Design review of a minibinder against the DnaD domain protein of Metamycoplasma equirhinis

The target is the DnaD domain protein from Metamycoplasma equirhinis: MNNGFYIENSTSINSNDLQNLRLFYGPIIGNNAILLYEHLLDLHNLYAKNQRHDFCETFEFLLLDENLLASCKEKLEGVGLLKTYQISDGSLLLELLKPLSANQFIKNEFLSCLSKNKIGEKKFLEIMAKKAEICFDKTKMKEVSKKSFDVFDIKAIDFKDKPKCNISFTIHDFELLKDIVTPEEFIVAFTELELSPTQILMINRLKQLKFDSASINSFIYYSIRINNAIVCKYIETIANDYAKRNLFNAQTIDLELKTSYMSKTNHHKFQDLNEARKYSESDILEISNEEEWEN

The starting minibinder is: SSLSIMAARVAERVARLLPGRAELEVDIEPNSVAVAMYLNSGDIGHIFVRREGDRYQTNYVLHRGPYERAFFDTLDEVLAFIDRVLR

Computed backbone of the complex, before any changes:
């Protein structure tokens, strides 16, 4: 428990598989084990494969105590939905396995017996019959679907009005996010737009200089606070200077950038508020930024 | 275009004010110009000018020194700002 765990999923687990999980396995393993399985899949999909996860955070997120979570994990192992491996450093590898299809589940005598004992044979067969796959032969059918041009007026689509990220972060959140997310995620969270080509190149150049994600995010955040903009040339200029001075530790970089900013803003606080009155509609972010960086 | 004129005049003005005092790198984007400055002291900074509608956002910053931000209505005001901060 103290050393955490990694998650691996070598199969594609889709919404139909999760329906099978709930219908076939739910009566056997219970709701909390279903929740645990789905949470592990979510963590796997949200984070990099080499991301280490913490059991204490998992207990807290799922509102489960340690004993109940351990019982859920054992149930998942017992029905073949999870494998657990011991890593030499004392951490665990949790391998998620695909729920069986209806055809596979009914042929599994052990799982079928467990399910029938819980829900009865009549209900079991009803569920299996409803999950049996019946497919139409579309090769013998005529597609009559309307095309996009037949339905929508696409002549005047303004591609500059791209969909935004569905989550809006406050500027205070960005002080925390810089240590948590990738530079690509950080920029999208701030601009609420897809990365520009210049931004992609800037990130790649800073990665080539061997800066980690937290360091790159600190440079971006500094540019936002100083320039009210992501100024890629300025970010690269500072990063190159830090690279020449052999400064690659993310905590050291963040401290030096913060010190530089604070030395500039000790007498600037009221002036920045007055300058915000002169800014375009994007200036709202500037006022919020100053408060969070300052403390 | 008027943005090409802005970028050219800003870059030329910075170069004229810093002969032999700094190495400069100019980056021109559709709506902005950034003039990176590598000072003989070893400090770094930039002049950044961005056109937003009818206004110019102008930033002067030295990483280990002062910074100053302002909006102006005209390019002549921007150039006067550059003259003052780089004197």
């Amino acid at each position: 428990m103290n050393n955490g765990f990694y998650i691996e999923n070598s199969t594609s687990i889709n919404s139909n598989d999760l329906q099978n999980l709930r219908l076939f396995y739910g009566p056997i393993i219970g709701n909390n084990a279903i929740l645990l399985y789905e949470h592990l899949l979510d963590l796997h999909n949200l984070y990099a494969k080499n991301q280490r996860h913490d059991f204490c955070e998992t207990f807290e997120f799922l509102l489960l105590d340690e004993n109940l979570l351990a019982s859920c994990k054992e149930k998942l192992e017992g029905v073949g939905l999870l494998k657990t491996y011991q890593i030499s450093d004392g951490s665990l590898l949790l391998e998620l396995l695909k729920p069986l299809s209806a055809n596979q589940f009914i042929k599994n005598e052990f799982l079928s017996c467990l399910s029938k004992n819980k829900i009865g044979e009549k209900k079991f067969l009803e569920i299996m019959a409803k999950k049996a796959e019946i497919c139409f032969d579309k090769t013998k059918m005529k597609e009559v679907s309307k095309k996009s041009f037949d339905v929508f007026d696409i002549k005047a689509i303004d591609f500059k009005d791209k969909p935004k990220c569905n989550i809006s972060f406050t500027i205070h959140d960005f002080e925390l996010l810089k240590d948590i997310v990738t530079p690509e995620e950080f920029i999208v969270a701030f601009t609420e737009l897809e990365l520009s080509p210049t931004q992609i190149l800037m990130i790649n150049r800073l990665k080539q200089l061997k800066f980690d994600s937290a360091s790159i995010n600190s440079f971006i955040y500094y540019s936002i606070r100083i320039n009210n903009a992501i100024v890629c040339k300025y970010i690269e200029t500072i990063a190159n200077d830090y690279a020449k001075r052999n400064l690659f530790n993310a905590q050291t970089i963040d401290l030096e950038l913060k010190t530089s900013y604070m030395s500039k803003t000790n007498h600037h606080k009221f002036q920045d508020l007055n300058e915000a009155r002169k800014y375009s509609e994007s200036d709202i972010l500037e006022i919020s930024n100053e408060e969070e960086w300052e403390n | 275009s008027s943005l090409s004129i802005m970028a050219a005049r800003v870059a030329e003005r910075v170069a004229r004010l810093l002969p032999g005092r700094a190495e400069l790198e100019v980056d021109i984007e559709p709506n902005s110009v950034a003039v990176a400055m590598y000072l003989n002291s070893g400090d770094i900074g930039h002049i950044f000018v961005r056109r937003e509608g009818d206004r110019y956002q102008t930033n002067y910053v030295l990483h280990r020194g002062p910074y100053e931000r302002a909006f102006f209505d005209t390019l002549d005001e921007v150039l006067a700002f550059i003259d003052r901060v780089l004197r």

All structures and binding outcomes here are computed predictions, and none has been checked by experiment.

The first variant makes the replacements E29F/Q57T/P66W in the starting design, which serves as the parent. Binder Q57 hydrogen bonds to the backbone of target N227, while E29 and P66 only graze target T198 and K264, respectively. Predicted affinity falls sharply, and the variant has no reliably modelled binding mode. Threonine may be too short to reach the target backbone, though either new aromatic could also be responsible.

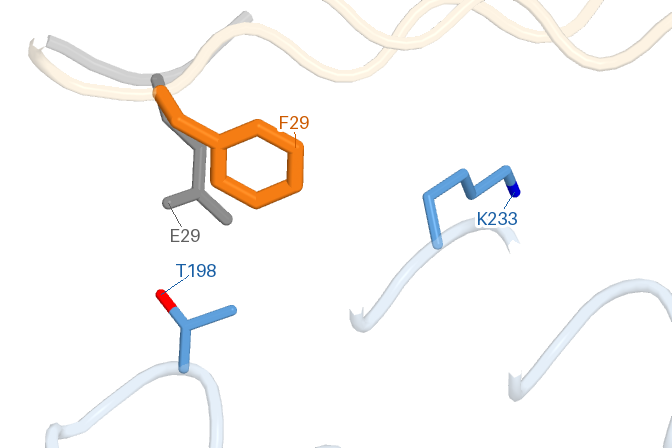
E29F is overlaid on the parent's pose near target T198 and K233, with the old side chain gray, the new one orange and target residues blue. Dashes in these pictures mark polar contacts in a single prediction; the discussion ignores those that don't recur across predictions.

In R50E/L62M/Y67K, the binder gives up a tyrosine that lies against target I226, K264 and H268. Binder L62 bonds through its backbone to target K264, and R50 brushes target N228 and A229. The combination is predicted to be deleterious, and its placement on the target is uncertain. Exchanging a broad ring for a positive charge beside target K264 is a plausible cost.

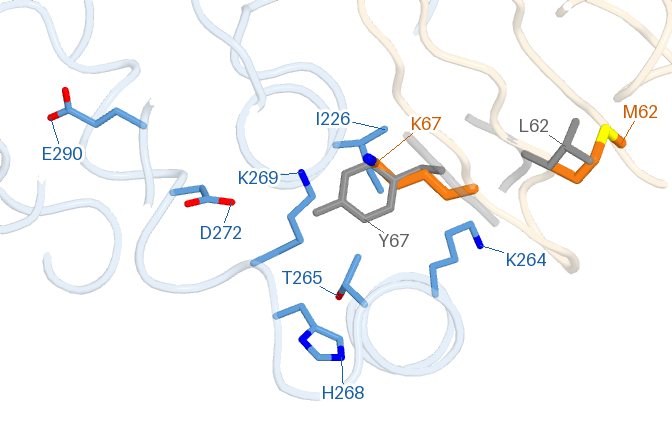
Y67K and L62M are shown with target residues including I226, K264 and H268.

E25R/I44T/L62D alters binder E25, which forms a salt bridge with target K233, and I44, which rests on target T237, I238 and D241. It also changes L62, the backbone partner of target K264. Predicted affinity drops steeply, and no dependable pose emerges. Arginine probably repels the target lysine, and threonine offers the target helix less nonpolar surface, but these effects cannot be separated.

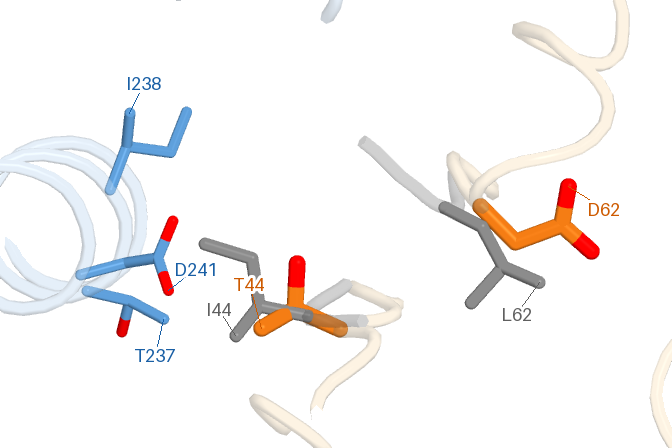
I44T and L62D are overlaid on the parent's pose with target T237, I238 and D241.

F48Y/Y67V/F71L replaces three binder aromatics. F48 sits on target V231, Y67 on target I226, K264 and H268, and F71 on target Y279. Predicted affinity rises, and this variant becomes the parent. Binder Y48 still covers target V231, V67 keeps only target K264, and L71 has no lasting contact. The pose shifts, bringing binder H63 against target I238, while Q57 loses its hydrogen bond and V61 leaves target K264. Smaller side chains on the fifth strand may let the sheet settle better, although the contacts alone do not explain the gain.

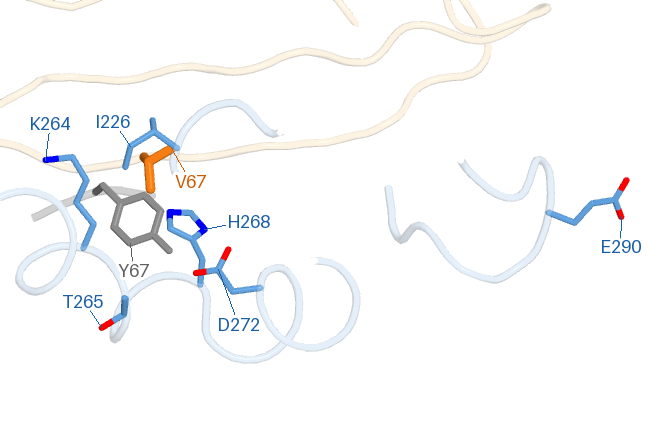
Y67V is shown with target residues including I226, K264 and H268.

The next variant is H46F/E52D/L71F. Binder H46, on the third strand, hydrogen bonds to target N227 and nestles against target V231 and Y234, whereas E52 and L71 have no steady partners. The set is predicted to be strongly deleterious. F46 keeps the packing and adds target K233, but cannot make the hydrogen bond. The binder moves, separating I44 from target I238 and breaking the bonds from H63 to target S260 and R64 to target E256. The polar ring of H46 may help hold the sheet in position.

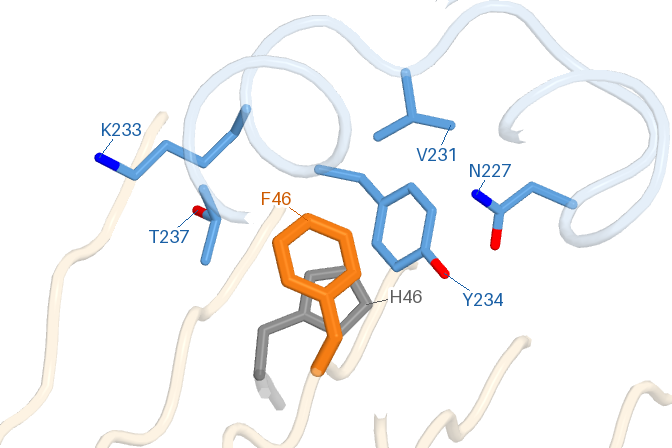
H46F is shown among target N227, V231, K233, Y234 and T237.

S1A/E52K/A70T changes three binder residues that make no sustained contact with the target. It is predicted to be neutral, so the parent stays. Binder T70 gains a backbone hydrogen bond to target Y279 and K52 skims target E292, while a shift in pose costs R64 its salt bridge to target E256. These peripheral gains and losses may cancel, or may each matter little.

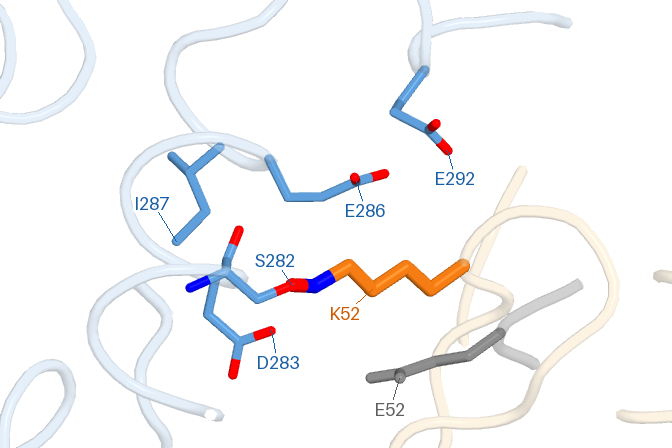
E52K is shown with target residues including D283, E286 and E292.

E25R/N31S/H63R reverses the charge facing target K233, changes the noncontacting binder N31, and replaces a well-connected loop histidine. Binder H63 hydrogen bonds to target Y222, Y242 and S260, lies against both tyrosines and I238, and bonds through its backbone to target S260 and K264. There is a large fall in predicted affinity, with no trustworthy pose. Arginine probably cannot reproduce the compact histidine's bonding geometry, though E25R may share the blame.

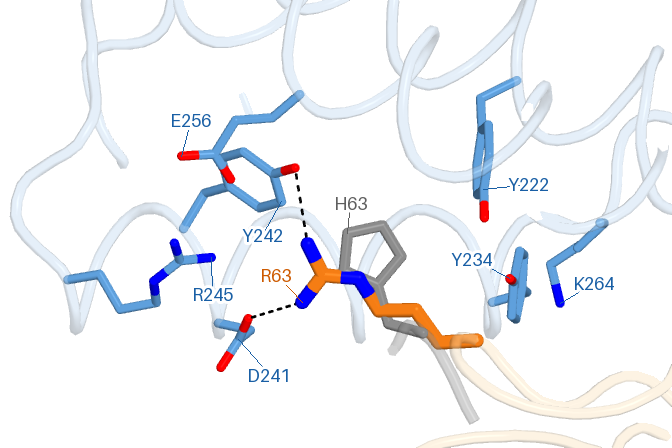
H63R is shown with target residues including Y222, D241, Y242 and R245.

Y48H/H63P/R64N replaces the same histidine and its neighbor R64, which pairs with target E256 but also lies near the positive target R245. Binder Y48 covers target V231. The variant is predicted to be highly deleterious and cannot be placed with confidence. Proline has no side-chain hydrogen bonding groups and constrains the backbone, so it may disrupt the loop, with the other replacements possibly adding to the loss.

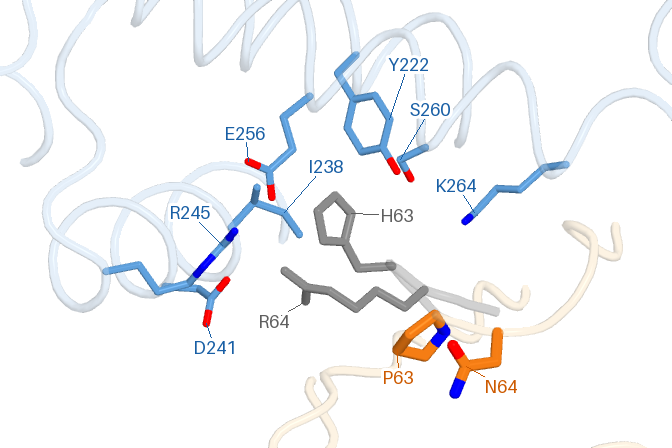
H63P and R64N are overlaid on the parent's pose with target residues including Y222, R245, E256 and S260.

In R50Y/E52S/V67I, the outgoing binder R50 lightly touches target N228 and A229, E52 has no regular partner, and V67 leans on target K264. Predicted affinity falls. Binder I67 now reaches target I226 as well, Y50 makes no steady contact, and S52 grazes target I287. The pose shifts and binder R64 loses target E256, but that also happened in a neutral variant, so the cause is unclear.

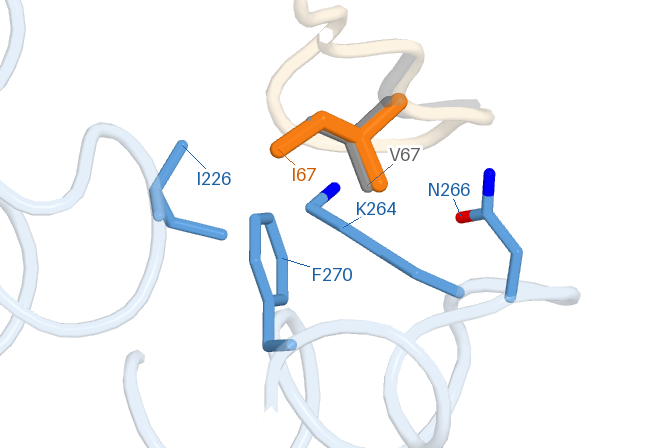
V67I is shown with the parent overlaid on the new pose, beside target I226, K264, N266 and F270.

E29T/P30D/R69Q replaces binder E29, which touches and hydrogen bonds to target T198, and R69, which bonds to the backbone of target I226. Binder P30 has no stable contact. Predicted affinity is essentially unchanged, and the parent is kept. In the adjusted pose, T29 and D30 find no steady partners, and Q69 only brushes target I226, H268 and K269. Both lost hydrogen bonds appear dispensable in this setting.

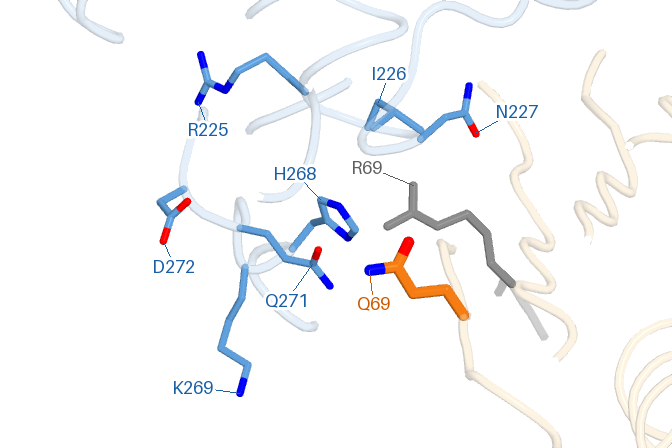
R69Q is shown with target residues including I226, H268 and K269.

S2P/P30D/L62E changes binder S2, at the start of the helix, and P30, neither of which engages the target, along with L62, whose backbone bonds to target K264. It is predicted to be beneficial and becomes the new parent. E62 keeps the backbone bond, D30 grazes target A229, and P2 stays out of contact. As the pose shifts, binder E23 takes over from D27 and A34 against target K233. Binder E25 trades its salt bridge for packing against target V231 and a hydrogen bond to the backbone of target C232. This rearrangement may underlie the gain, and E62 may suit the nearby target lysine, but no single replacement can be credited.

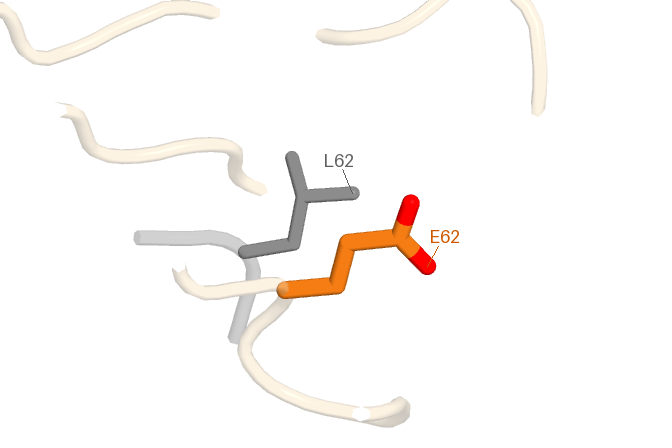
L62E is shown with no target residue close enough to be drawn.

A34S/H46F/L71F alters two binder residues that meet target V231, with H46 also engaging target N227 and Y234. Binder L71 has no steady contact. Predicted affinity falls a long way, and the binder adopts a different pose. F46 lies on target Y234 and T237, S34 only skims target V231 and K233, and F71 finds no partner. Losing the bond to target N227 while putting a polar group beside a valine probably loosens this patch.

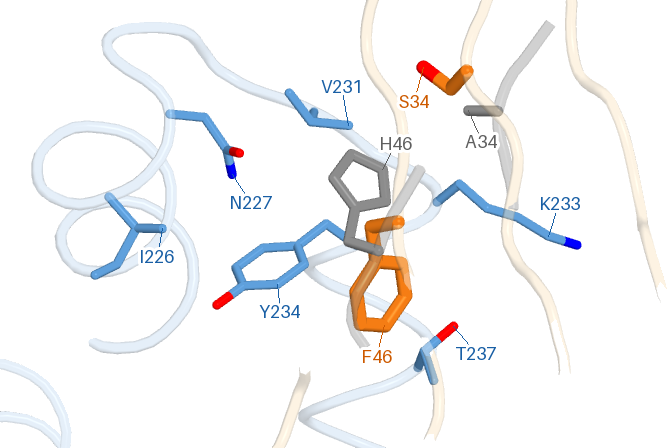
H46F and A34S are shown with target residues including N227, V231, K233 and Y234.

A36T/H46F/E52D pairs the same replacement of binder H46 with changes at A36, which fits against target Y234 and T237, and at the noncontacting E52. The result is predicted to be severely deleterious. F46 retains target V231 and Y234 without the hydrogen bond, and T36 makes only glancing contact with target K233 and T237. The pose shifts, so that binder E23 leaves target K233 and E25 returns to its earlier salt bridge. Branched threonine may be too bulky here, and the loss of H46 is again suspect, this time without L71F.

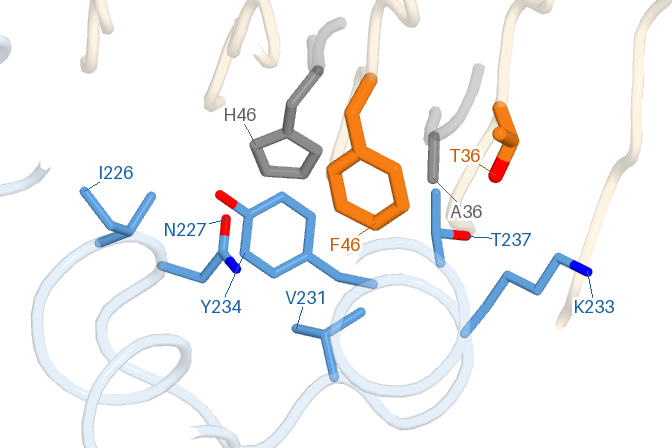
H46F and A36T are shown with target residues including N227, Y234 and T237.

H46F/N59T/L71F replaces both binder residues that hydrogen bond to target N227, H46 and N59, together with the unengaged L71. Predicted affinity falls sharply. F46 sits against target N227, V231 and Y234, T59 scarcely reaches N227, and F71 has no lasting contact. Since the pose holds and the ring remains well packed, the missing hydrogen bonds are the likeliest explanation.

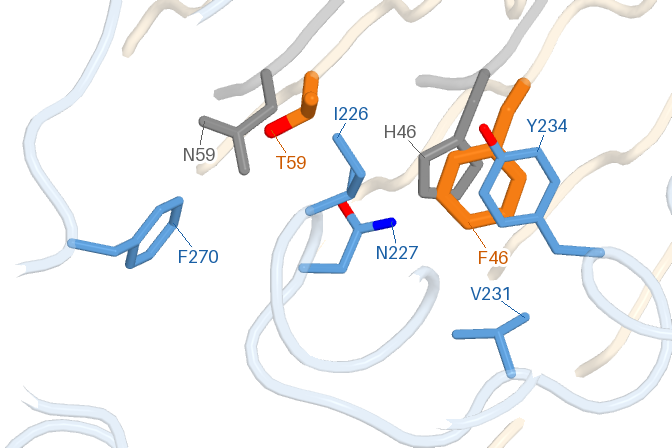
H46F and N59T are shown with target residues including N227, V231 and Y234.

Y48F/H63L/V67Y restores two starting aromatics and puts leucine in the loop. In the parent, Y48 meets target N227, A229 and V231, H63 bonds to target Y222, Y242, S260 and K264, and V67 touches target K264. The variant is predicted to be deleterious. In a shifted pose, binder L63 rests on target I238 and D241 and keeps only the backbone bond to K264. F48 loses target N227, while Y67 regains target I226 and H268. The new packing apparently does not make up for the histidine's polar network, although the restored aromatics may also contribute.

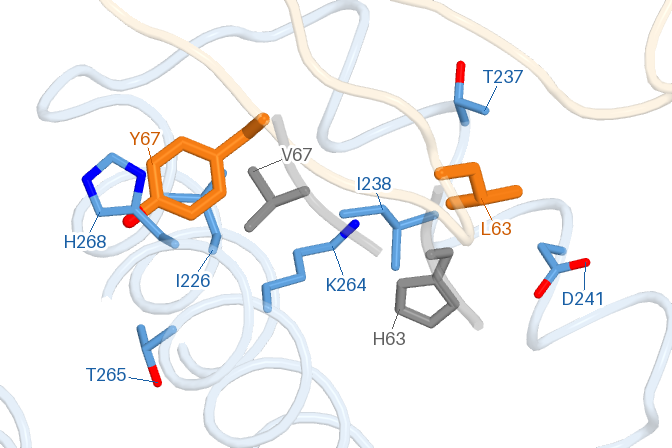
H63L and V67Y are shown with target residues including I226, I238, D241 and K264.

E29K/Y38V/V61T changes binder E29, now just brushing target L193, Y38, which lies on target T237, and V61, which sits against target I226 and K264. Predicted affinity drops steeply. K29 and V38 have no steady contacts, T61 exchanges the packing for a hydrogen bond to target K264, and the shifted pose takes binder A36 off target Y234. The new bond is probably poor compensation for the nonpolar contact lost across the sheet.

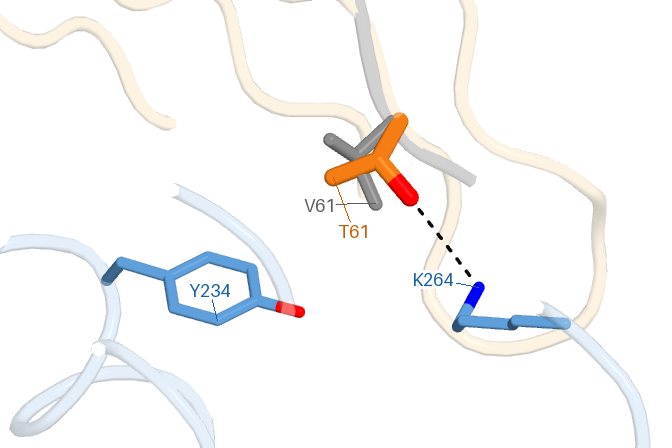
V61T is shown with the parent overlaid on the new pose, beside target Y234 and K264.

The best design overall carries F48Y/Y67V/F71L and S2P/P30D/L62E, and its predicted affinity is far above that of the start. Its interface is modelled with confidence, and its sequence is: SPLSIMAARVAERVARLLPGRAELEVDIEDNSVAVAMYLNSGDIGHIYVRREGDRYQTNYVEHRGPVERALFDTLDEVLAFIDRVLR

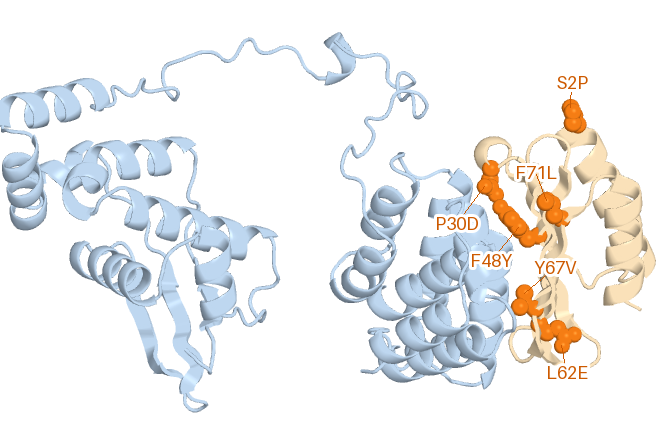
The whole final complex is shown with the target pale blue, the binder pale orange and the side chains that differ from the start as orange spheres.

Against this target, the predictions favor a binder sheet with a largely nonpolar face and two histidine anchors. Binder H46, supported by N59, hydrogen bonds to target N227 while touching V231 and Y234. Binder H63 bonds to target Y222, Y242 and S260, and the backbone at binder positions 62, 63 and 65 holds target K264. Every variant with phenylalanine at 46, or with arginine, proline or leucine at 63, has lower predicted affinity, although none of these replacements was tried alone.

Around those anchors, the predictions favor small alanines at binder positions 34 and 36, Y38 and I44 against the target helix at T237, Y48 over target N227, A229 and V231, and valines at 61 and 67 beside target K264. Binder E23 and E25 suit the region around target K233, and E62 and L71 are worth retaining as members of favorable combinations. Binder positions 1, 29, 30, 52, 69 and 70 appear to tolerate at least some change. The changes to avoid, judging from the combinations that lower predicted affinity, are a positive charge at binder position 25, smaller or more polar side chains in the packed face, and any exchange of the histidines' hydrogen bonds for hydrophobic bulk.